Designing a nanobody against a bacterial Rho termination factor N-terminal domain-containing protein

Target sequence: MKKLEVFQNGVFSATGLPVYQIGTKNEDGTYDITVYDLMDESQAKAKLQELQPETKVEAKPKAKPKAKPTVKLPSKSDLSGMTKIEIEEEMRFHGLELDRRKSKNDLVKEAVAYLKSM

Starting nanobody sequence: QVQLQESGGGLEQAGDSLRLSCAASGLTSGAYNDGWFRQAPGKEREFVAYISRFGGITYYTNSVKGRFTISRDNAKNTVYLQMNSLKPEDTAVYYCARIPAYRFGTTEKGYDYWGQGTQVTVSS

Predicted starting complex, target first:
Amino acid sequence: MKKLEVFQNGVFSATGLPVYQIGTKNEDGTYDITVYDLMDESQAKAKLQELQPETKVEAKPKAKPKAKPTVKLPSKSDLSGMTKIEIEEEMRFHGLELDRRKSKNDLVKEAVAYLKSM
Amino acid sequence: QVQLQESGGGLEQAGDSLRLSCAASGLTSGAYNDGWFRQAPGKEREFVAYISRFGGITYYTNSVKGRFTISRDNAKNTVYLQMNSLKPEDTAVYYCARIPAYRFGTTEKGYDYWGQGTQVTVSS
């Protein structure tokens, strides 16, 4: 069973700040992404501890959103081309928690309304 | 079926700019992240730049940071590499490539689809 680890998946194109995700490292040096949330390093380390069942060290709940960098916002067209899982992950980065059990059309509508209210 | 086609290569002088394009067909852009690699004469192919499927995340090899900019236009299913302040050491065949959306990597083995390459030559 491959071990989950934090890795840097590039930078936010709008700000240049590092982007971190959680996944598993392949033998060829690539990473398969397991947690699609776009995080800073501190958030990613906290999330990793939350996912490791034998970790009892001071894992804090991630209830407080961290200040996000400026990034390009997805268009309705972009969102419509995503799967429901992808829409959920993209919108979580922008501060909206979606319910994947709703229809894709409902998720896109909710996401677009939220982005316009920003 | 799946084809990546680079264009825009050519002969430039040091300090000039050049824009490469990579048009894709046979694949939806939402299923892949994109990268640019290059291979100089007598050297192994090396990573240059990466962009996530929606453009929000980029990554560059150190030697091109601040000079090269990767971008994409999903409506045209096209990826671009803007190369400014060109140096003779940028001389190489440039390849675009696609890696699955669930994967990140700067090694060529992670990329599923490749273009034929376009030559960029920079004279001093």
């Amino acid at each position: 069973m491959k071990k989950l680890e934090v890795f840097q998946n590039g930078v936010f194109s709008a700000t240049g700040l590092p982007v971190y995700q959680i996944g598993t490292k392949n033998e060829d040096g690539t990473y398969d992404i397991t947690v699609y949330d776009l995080m800073d390093e501190s958030q990613a380390k906290a999330k990793l501890q939350e996912l490791q069942p034998e970790t009892k060290v001071e894992a804090k709940p991630k209830a407080k959103p961290k200040a996000k960098p400026t990034v390009k916002l997805p268009s309705k067209s972009d969102l419509s081309g995503m799967t429901k899982i992808e829409i959920e992950e993209e919108m979580r980065f922008h501060g909206l928690e979606l319910d994947r059990r709703k229809s894709k059309n409902d998720l896109v509508k909710e996401a677009v309304a939220y982005l316009k209210s920003m | 079926q799946v084809q990546l086609q680079e264009s825009g290569g050519g002969l430039e002088q040091a300090g000039d700019s050049l824009r490469l394009s990579c048009a894709a067909s046979g694949l939806t852009s939402g299923a892949y992240n994109d990268g640019w690699f290059r291979q100089a004469p007598g050297k192994e192919r090396e990573f240059v730049a990466y962009i996530s499927r929606f453009g929000g995340i980029t990554y560059y090899t150190n030697s091109v940071k601040g000079r090269f900019t990767i971008s994409r236009d999903n409506a045209k299913n096209t990826v671009y590499l803007q190369m400014n302040s060109l140096k003779p050491e940028d001389t190489a065949v440039y390849y675009c490539a696609r890696i699955p959306a669930y994967r990140f990597g700067t090694t060529e083995k992670g990329y599923d689809y490749w273009g034929q390459g376009t030559q960029v030559t920079v004279s001093s």

The site lies mainly on the target's strands, at Phe7 to Phe12, Val19 and Thr30 to Ile33, along with its loop residues Ser13, Asp28, Tyr36 and Leu38. The nanobody meets it with its CDR2 and CDR3 loops. Numbering runs sequentially along each chain, without an antibody scheme.

All structures and binding effects here come from computation rather than measurement. Each round makes substitutions in the nanobody and compares the result with the working design, the best so far.

Problem 1. How would you characterise the impact of Phe54→Ile on the bound state?

Solution. It is predicted to be essentially unaltered. Phe54 in CDR2 has no steady partner, and isoleucine only grazes target Glu90, so little seems at stake here. The starting design stays.

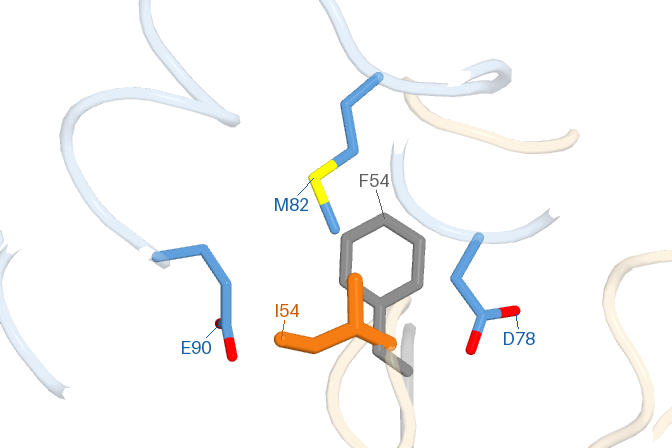
Phe54→Ile with target Asp78, Met82 and Glu90; in the close-ups, old side chains are gray, new ones orange and target residues blue. Only one of the repeated predictions is pictured each time, with dashes for its possible hydrogen bonds; the text counts only contacts that most of the models share.

Problem 2. After Ile57→Thr + Arg103→Trp, does the binder attach better than before?

Solution. No, it is predicted to attach far less well, and the pair is dropped. Ile57 in CDR2 rests against target Gly10, Val19 and Leu38, while Arg103 in CDR3 lies against target Thr30 and forms a salt bridge with Asp32. The variant cannot be placed reliably. Losing hydrophobic bulk, the charge pair, or both could be responsible.

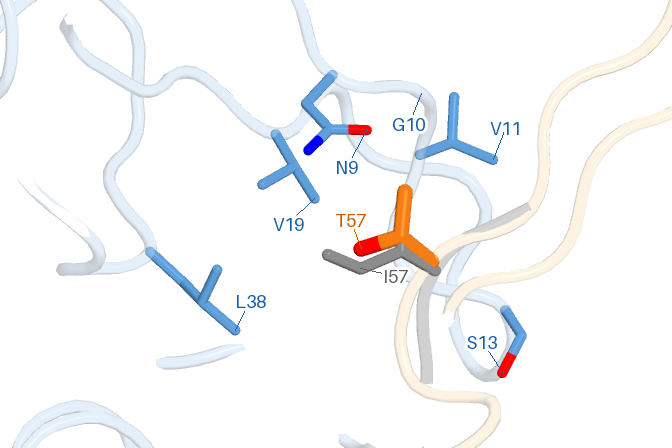
Ile57→Thr, laid onto the earlier pose, with target Gly10, Val19 and Leu38.

Problem 3. Give a verdict on Ala101→Arg + Phe104→Tyr: tighter, looser or the same?

Solution. About the same, as modelled, so neither is kept. In CDR3, Ala101 only brushes target Ile33 and Tyr36, whereas arginine forms a salt bridge with target Glu90. Tyr104 preserves phenylalanine's packing against target Phe7 and Asn9 and its backbone hydrogen bond with Tyr31. Binder Phe54 gains target Pro74 and Glu90, but binder Tyr102 leaves target Asp32. Gains and losses may cancel.

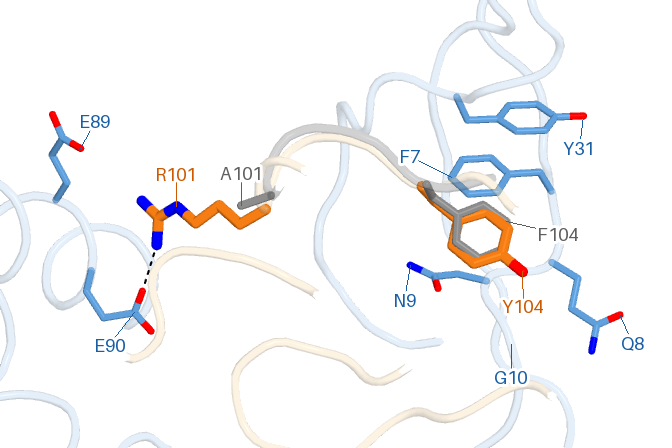
Ala101→Arg + Phe104→Tyr with target Phe7, Asn9, Tyr31 and Glu90.

Problem 4. Would Thr58→Arg + Phe104→Lys make a stronger or a weaker candidate?

Solution. Much weaker, the prediction suggests, and it is discarded. Thr58 in CDR2 pairs its backbone with target Val11, and Phe104 supplies the ring beside target Phe7. With long, charged side chains at both positions, no dependable pose emerges. Lysine is plausibly a poor replacement for that ring, though Arg58 may share the blame.

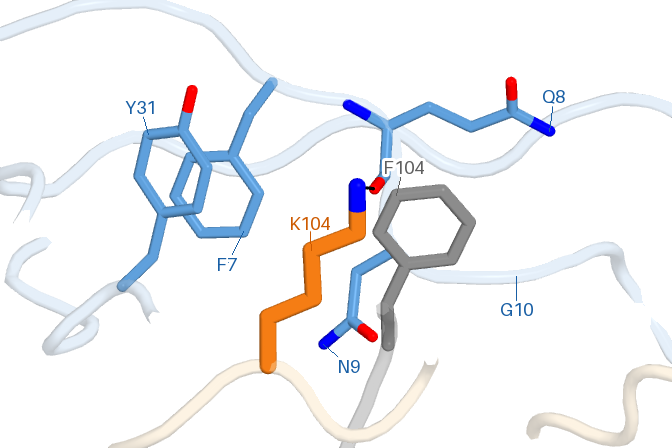
Phe104→Lys with target Phe7, Asn9 and Tyr31.

Problem 5. What is the expected binding outcome of Ile57→Phe + Phe104→Tyr?

Solution. Probably diminished binding, so the starting design remains. The binding arrangement becomes too uncertain to assign contacts. Since Tyr104 kept its partners in round 3, suspicion falls on Phe57, whose rigid ring may fit poorly where isoleucine meets target Val19 and Leu38.

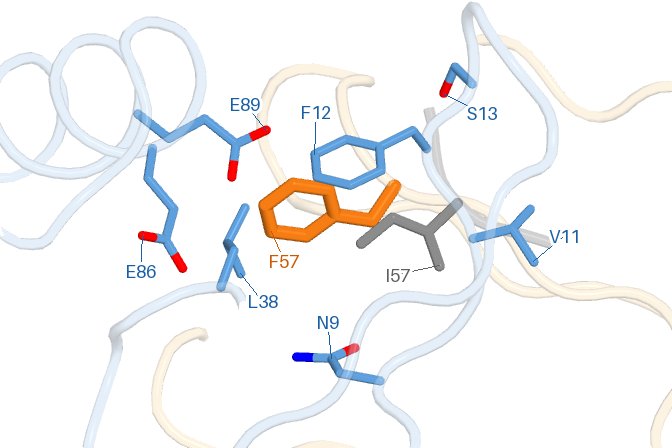
Ile57→Phe with target Asn9, Val11, Phe12 and Leu38.

Problem 6. How does Thr58→Val + Phe104→Tyr look for binding?

Solution. Promising: predicted binding improves, and this becomes the working design. Val58 keeps the backbone hydrogen bond with target Val11 and adds contact with Ser13. Valine has threonine's strand-friendly branched shape, with a methyl in place of the hydroxyl. Tyr104 again holds target Phe7, Asn9 and Tyr31. The new contact is valine's, but neither substitution is tested alone.

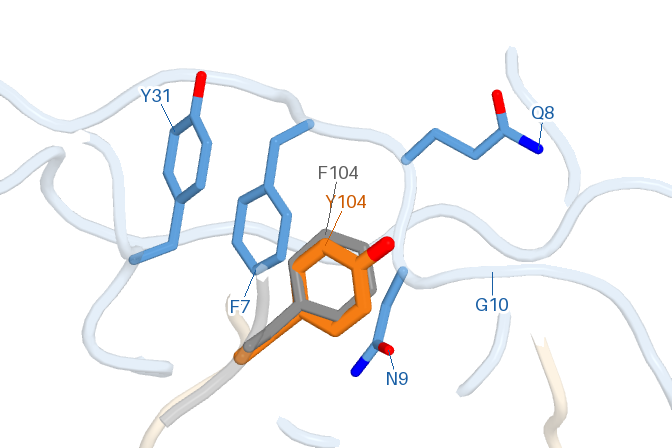
Phe104→Tyr with target Phe7, Asn9 and Tyr31.

Problem 7. What does Thr28→Ser + Tyr50→Phe do to the bound state?

Solution. It is predicted to be destabilised, and both are rejected. Binder Thr28 in CDR1 leans on target Glu86, and serine hydrogen-bonds to it instead. Position 50 in CDR2 scarcely reaches target Asn9 with either ring. Binder Arg53 loses contact with target Phe93, which may contribute, but these small changes offer no clear explanation.

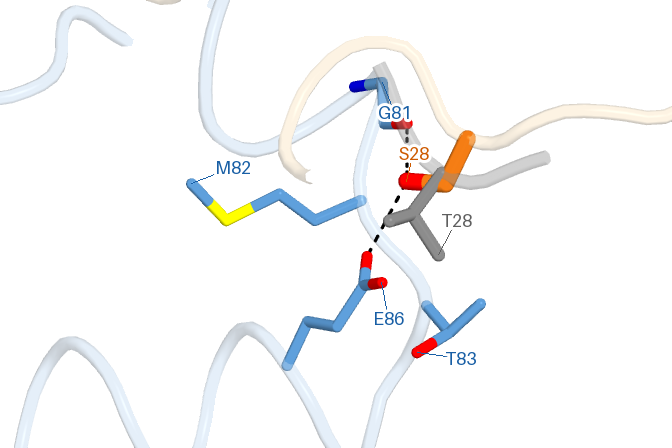
Thr28→Ser with target Met82, Thr83 and Glu86.

Problem 8. Does the binder attach better after Ile57→Arg + Lys109→Arg?

Solution. No, it is modelled to attach about as before, and the working design stands. Ile57 contacts target Asn9, Gly10, Val19 and Leu38. In a shifted pose, arginine retains Val19 and hydrogen-bonds to Asn9, perhaps offsetting the lost packing. Arg109 in CDR3 sits against target Asp28, as lysine does. Binder Arg53 again loses target Phe93, so that loss need not be costly.

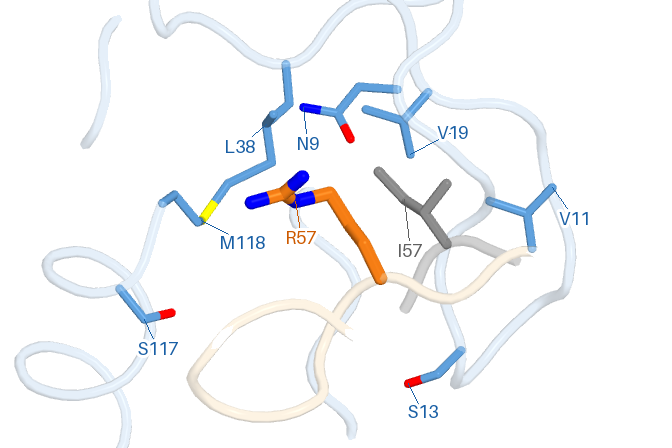
Ile57→Arg with target Asn9, Val19 and Leu38.

Problem 9. Is binding tighter, looser or the same with Gly55→Trp?

Solution. Tighter, by prediction, and Trp55 joins the working design. Gly55 in CDR2 offers only a backbone hydrogen bond to target Ser13. Tryptophan gives this up and lays its broad ring against target Tyr36, Leu38 and Phe93. The pose shifts: binder Tyr50 gains a hydrogen bond to target Asn9, while binder Tyr102 and Thr107 release target Asp32 and Asp28, respectively. This lone substitution earns the credit, probably by covering hydrophobic surface that glycine cannot reach.

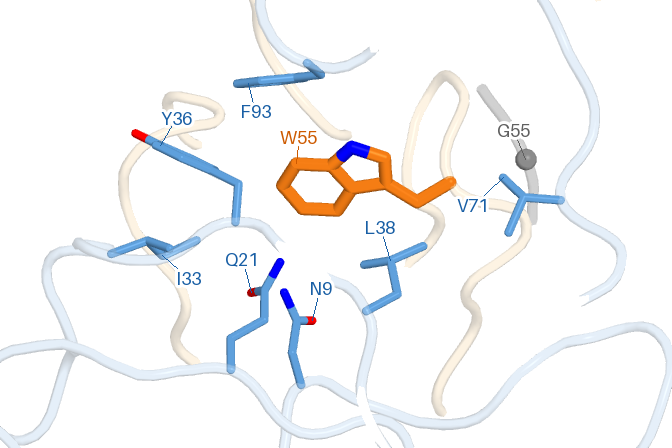
Gly55→Trp with target Tyr36, Leu38 and Phe93, the old binder laid onto the new pose.

Problem 10. Is the Gly56→Ala + Tyr102→Leu variant a stronger or a weaker candidate?

Solution. Far weaker in the model, so it is set aside. Ala56 in CDR2 keeps glycine's hydrogen bonds with target Ser13. Leu102 in CDR3 keeps the backbone pairing with target Ile33 and adds contact with Tyr36, and binder Thr107 regains target Asp28. These contacts do not explain the drop. The loops may need glycine's backbone freedom or tyrosine's ring.

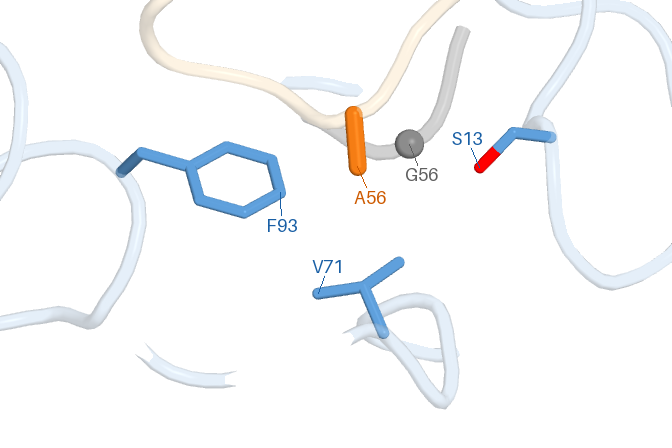
Gly56→Ala with target Ser13, Val71 and Phe93.

Problem 11. What outcome is expected from Tyr59→Thr + Thr107→Asn?

Solution. Probably improved binding, and both enter the working design. Tyr59 in CDR2 rests on target Gly10, which the smaller threonine hardly reaches. In CDR3, Thr107 only skims target Asp28 and Thr30, whereas asparagine nestles against Asp28 and hydrogen-bonds to its backbone, a job well suited to an amide. As the pose shifts, binder Ile57 gains target Leu38 and binder Tyr102 recovers target Asp32, though binder Tyr50 loses its bond to target Asn9. Either substitution could drive the gain.

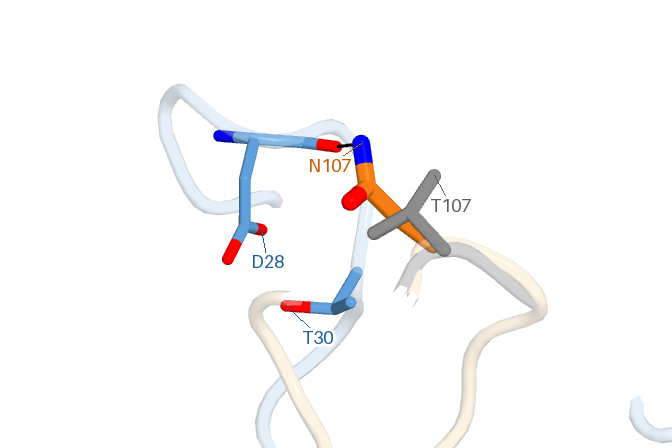
Thr107→Asn with target Asp28 and Thr30, the old binder laid onto the new pose.

Problem 12. How does Phe54→Gln + Ile57→Trp look for binding?

Solution. Very poor: predicted binding deteriorates sharply, and neither is retained. Gln54 finds target Phe93 where phenylalanine has no steady partner. Trp57 loses target Gly10 but spreads onto Val11, Phe12 and Gln21. The pose moves, pulling binder Trp55 off target Ile33 and Tyr36 and breaking the backbone pairing of binder Gly56 with target Ser13. The bulky ring probably gains contacts at its neighbours' expense.

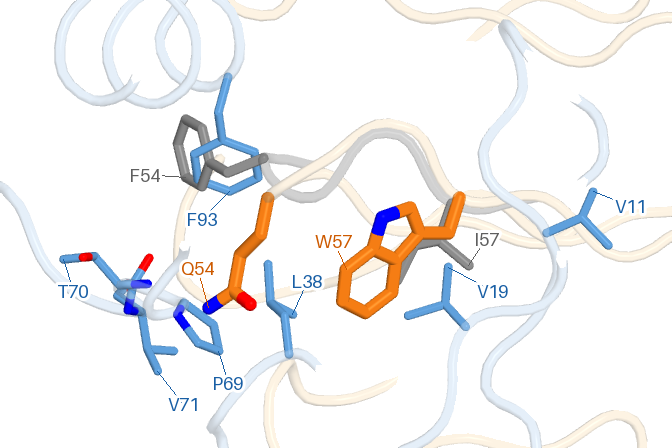
Phe54→Gln + Ile57→Trp with target Val11, Val19, Leu38 and Phe93, the old binder laid onto the new pose.

Problem 13. How does Tyr104→Asn + Gly105→Thr affect the bound state?

Solution. It is predicted to be strongly destabilised, and the working design is unchanged. No trustworthy pose is found. Asparagine probably cannot cover target Phe7 and Asn9 as tyrosine does. Gly105, only lightly touching target Thr30, may also give CDR3 a flexibility that threonine restricts.

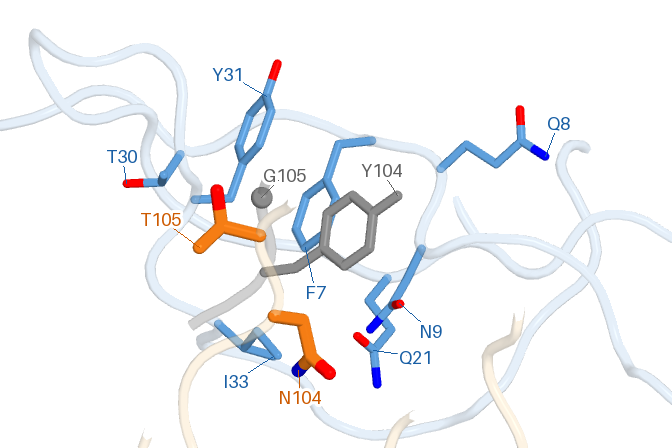
Tyr104→Asn + Gly105→Thr, laid onto the earlier pose, with target Phe7, Asn9, Thr30 and Tyr31.

Problem 14. With Leu27→Phe + Tyr102→Ile, does the binder attach better?

Solution. No, it is expected to attach less well, and the pair is dropped. Position 27 in CDR1 has no lasting target contact with either residue. Ile102 keeps the backbone bond with target Ile33 but loses tyrosine's contact with Asp32, and the shifted pose separates binder Trp55 from target Ile33. Removing the tyrosine ring is the likelier cause, though unproven.

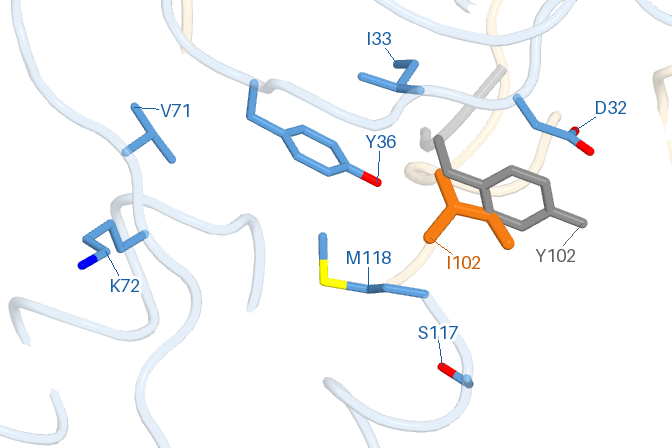
Tyr102→Ile with target Asp32, Ile33 and Tyr36.

Problem 15. What is the verdict on Tyr102→Glu + Tyr104→Met: tighter, looser or the same?

Solution. Much looser, as computed, so both tyrosines stay. The backbone bonds with target Ile33 and Tyr31 survive, and Met104 adds target Ile33 to Phe7 and Asn9. However, Glu102 loses contact with target Asp32, and binder Ile57 leaves target Leu38 as the pose shifts. Repulsion between glutamate and the acidic Asp32 may compound the loss of the rings.

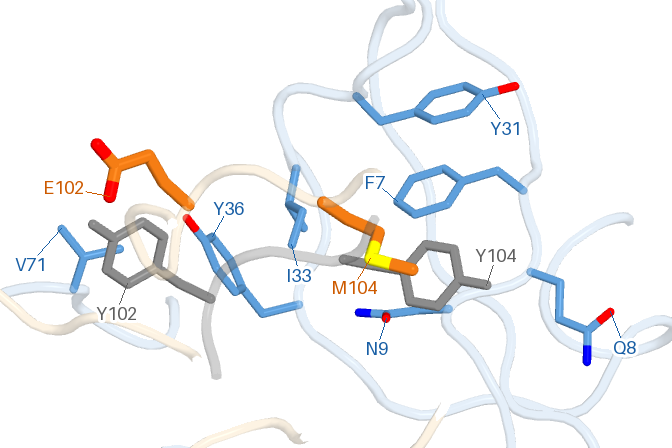
Tyr102→Glu + Tyr104→Met with target Phe7, Asn9, Tyr31 and Ile33.

Problem 16. Would Thr28→Phe + Phe54→Thr give a stronger or a weaker candidate?

Solution. Neither; it is predicted to be roughly equivalent and is not adopted. Binder position 28 now lacks a steady partner with either side chain, and Thr54 merely grazes target Phe93. Although the pose shifts, both positions appear peripheral.

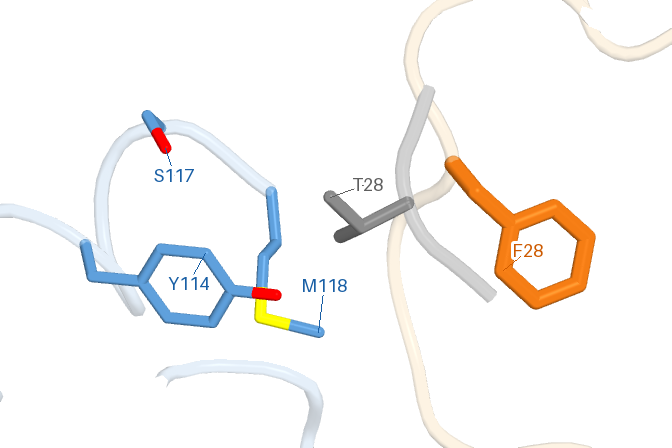
Thr28→Phe with target Tyr114, Ser117 and Met118.

Problem 17. What binding outcome would you expect from Gly56→Glu + Tyr104→His?

Solution. Probably greatly diminished binding, and it is rejected. Glu56 keeps the backbone pairing with target Ser13 but loses glycine's additional hydrogen bond to it. His104 retains tyrosine's partners and adds a hydrogen bond to target Asn9. The shifted binder picks up target Val71, Glu89 and Glu90, while its Trp55 loses target Ile33 and its Lys109 loses target Asp28. As in round 10, replacing Gly56 is a suspect, though the smaller, more polar ring at 104 may also matter.

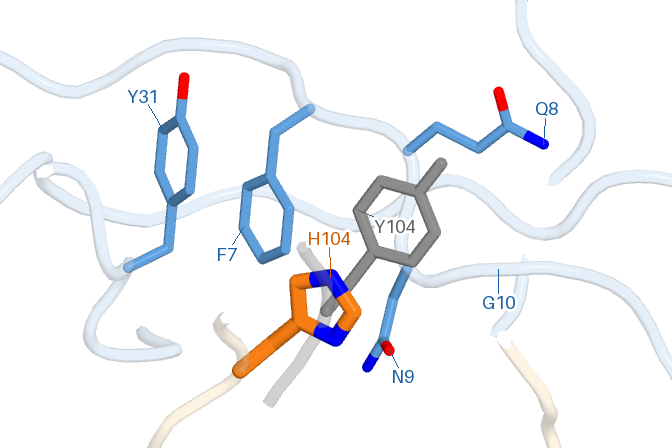
Tyr104→His with target Phe7, Asn9 and Tyr31.

The best design overall comes from round 11 and carries Gly55→Trp + Thr58→Val + Tyr59→Thr + Phe104→Tyr + Thr107→Asn. It is predicted to bind far better than the start, with moderate confidence in its modelled interface.

Final nanobody sequence: QVQLQESGGGLEQAGDSLRLSCAASGLTSGAYNDGWFRQAPGKEREFVAYISRFWGIVTYTNSVKGRFTISRDNAKNTVYLQMNSLKPEDTAVYYCARIPAYRYGTNEKGYDYWGQGTQVTVSS

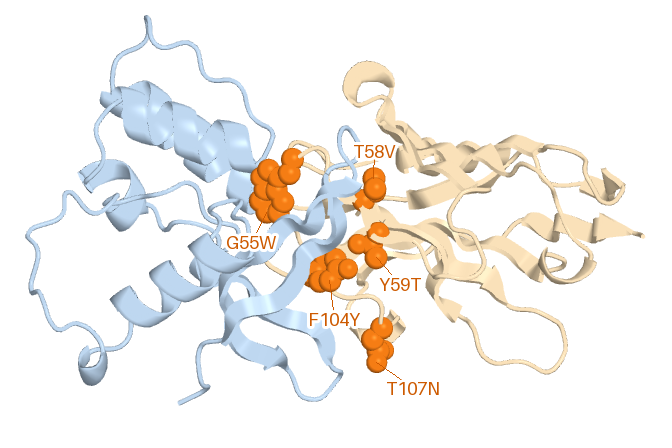
The whole final complex, with the target pale blue, the binder pale orange and side chains that differ from the start as orange spheres.

The predictions favor a binder that pairs its backbone with the target's strands and covers the adjoining hydrophobic surface. In CDR2, they favor tryptophan at 55 against target Ile33, Tyr36 and Leu38, and glycine at 56 beside target Ser13. Isoleucine suits 57, against target Val19 and Leu38, though arginine appears tolerated, and a small branched residue suits 58, paired with target Val11.

In CDR3, they favor tyrosine at 102 along target Asp32 and Ile33, arginine at 103 for the salt bridge with target Asp32, and tyrosine or phenylalanine at 104 against target Phe7 and Asn9. Asparagine at 107 and a basic residue at 109 meet target Asp28.

The predictions disfavor aromatic rings at 57, replacing Gly56 or Tyr102, and non-aromatic residues or histidine at 104, although all these warnings rest on paired substitutions. Extra contacts offer little when they displace the ones that already carry the interface.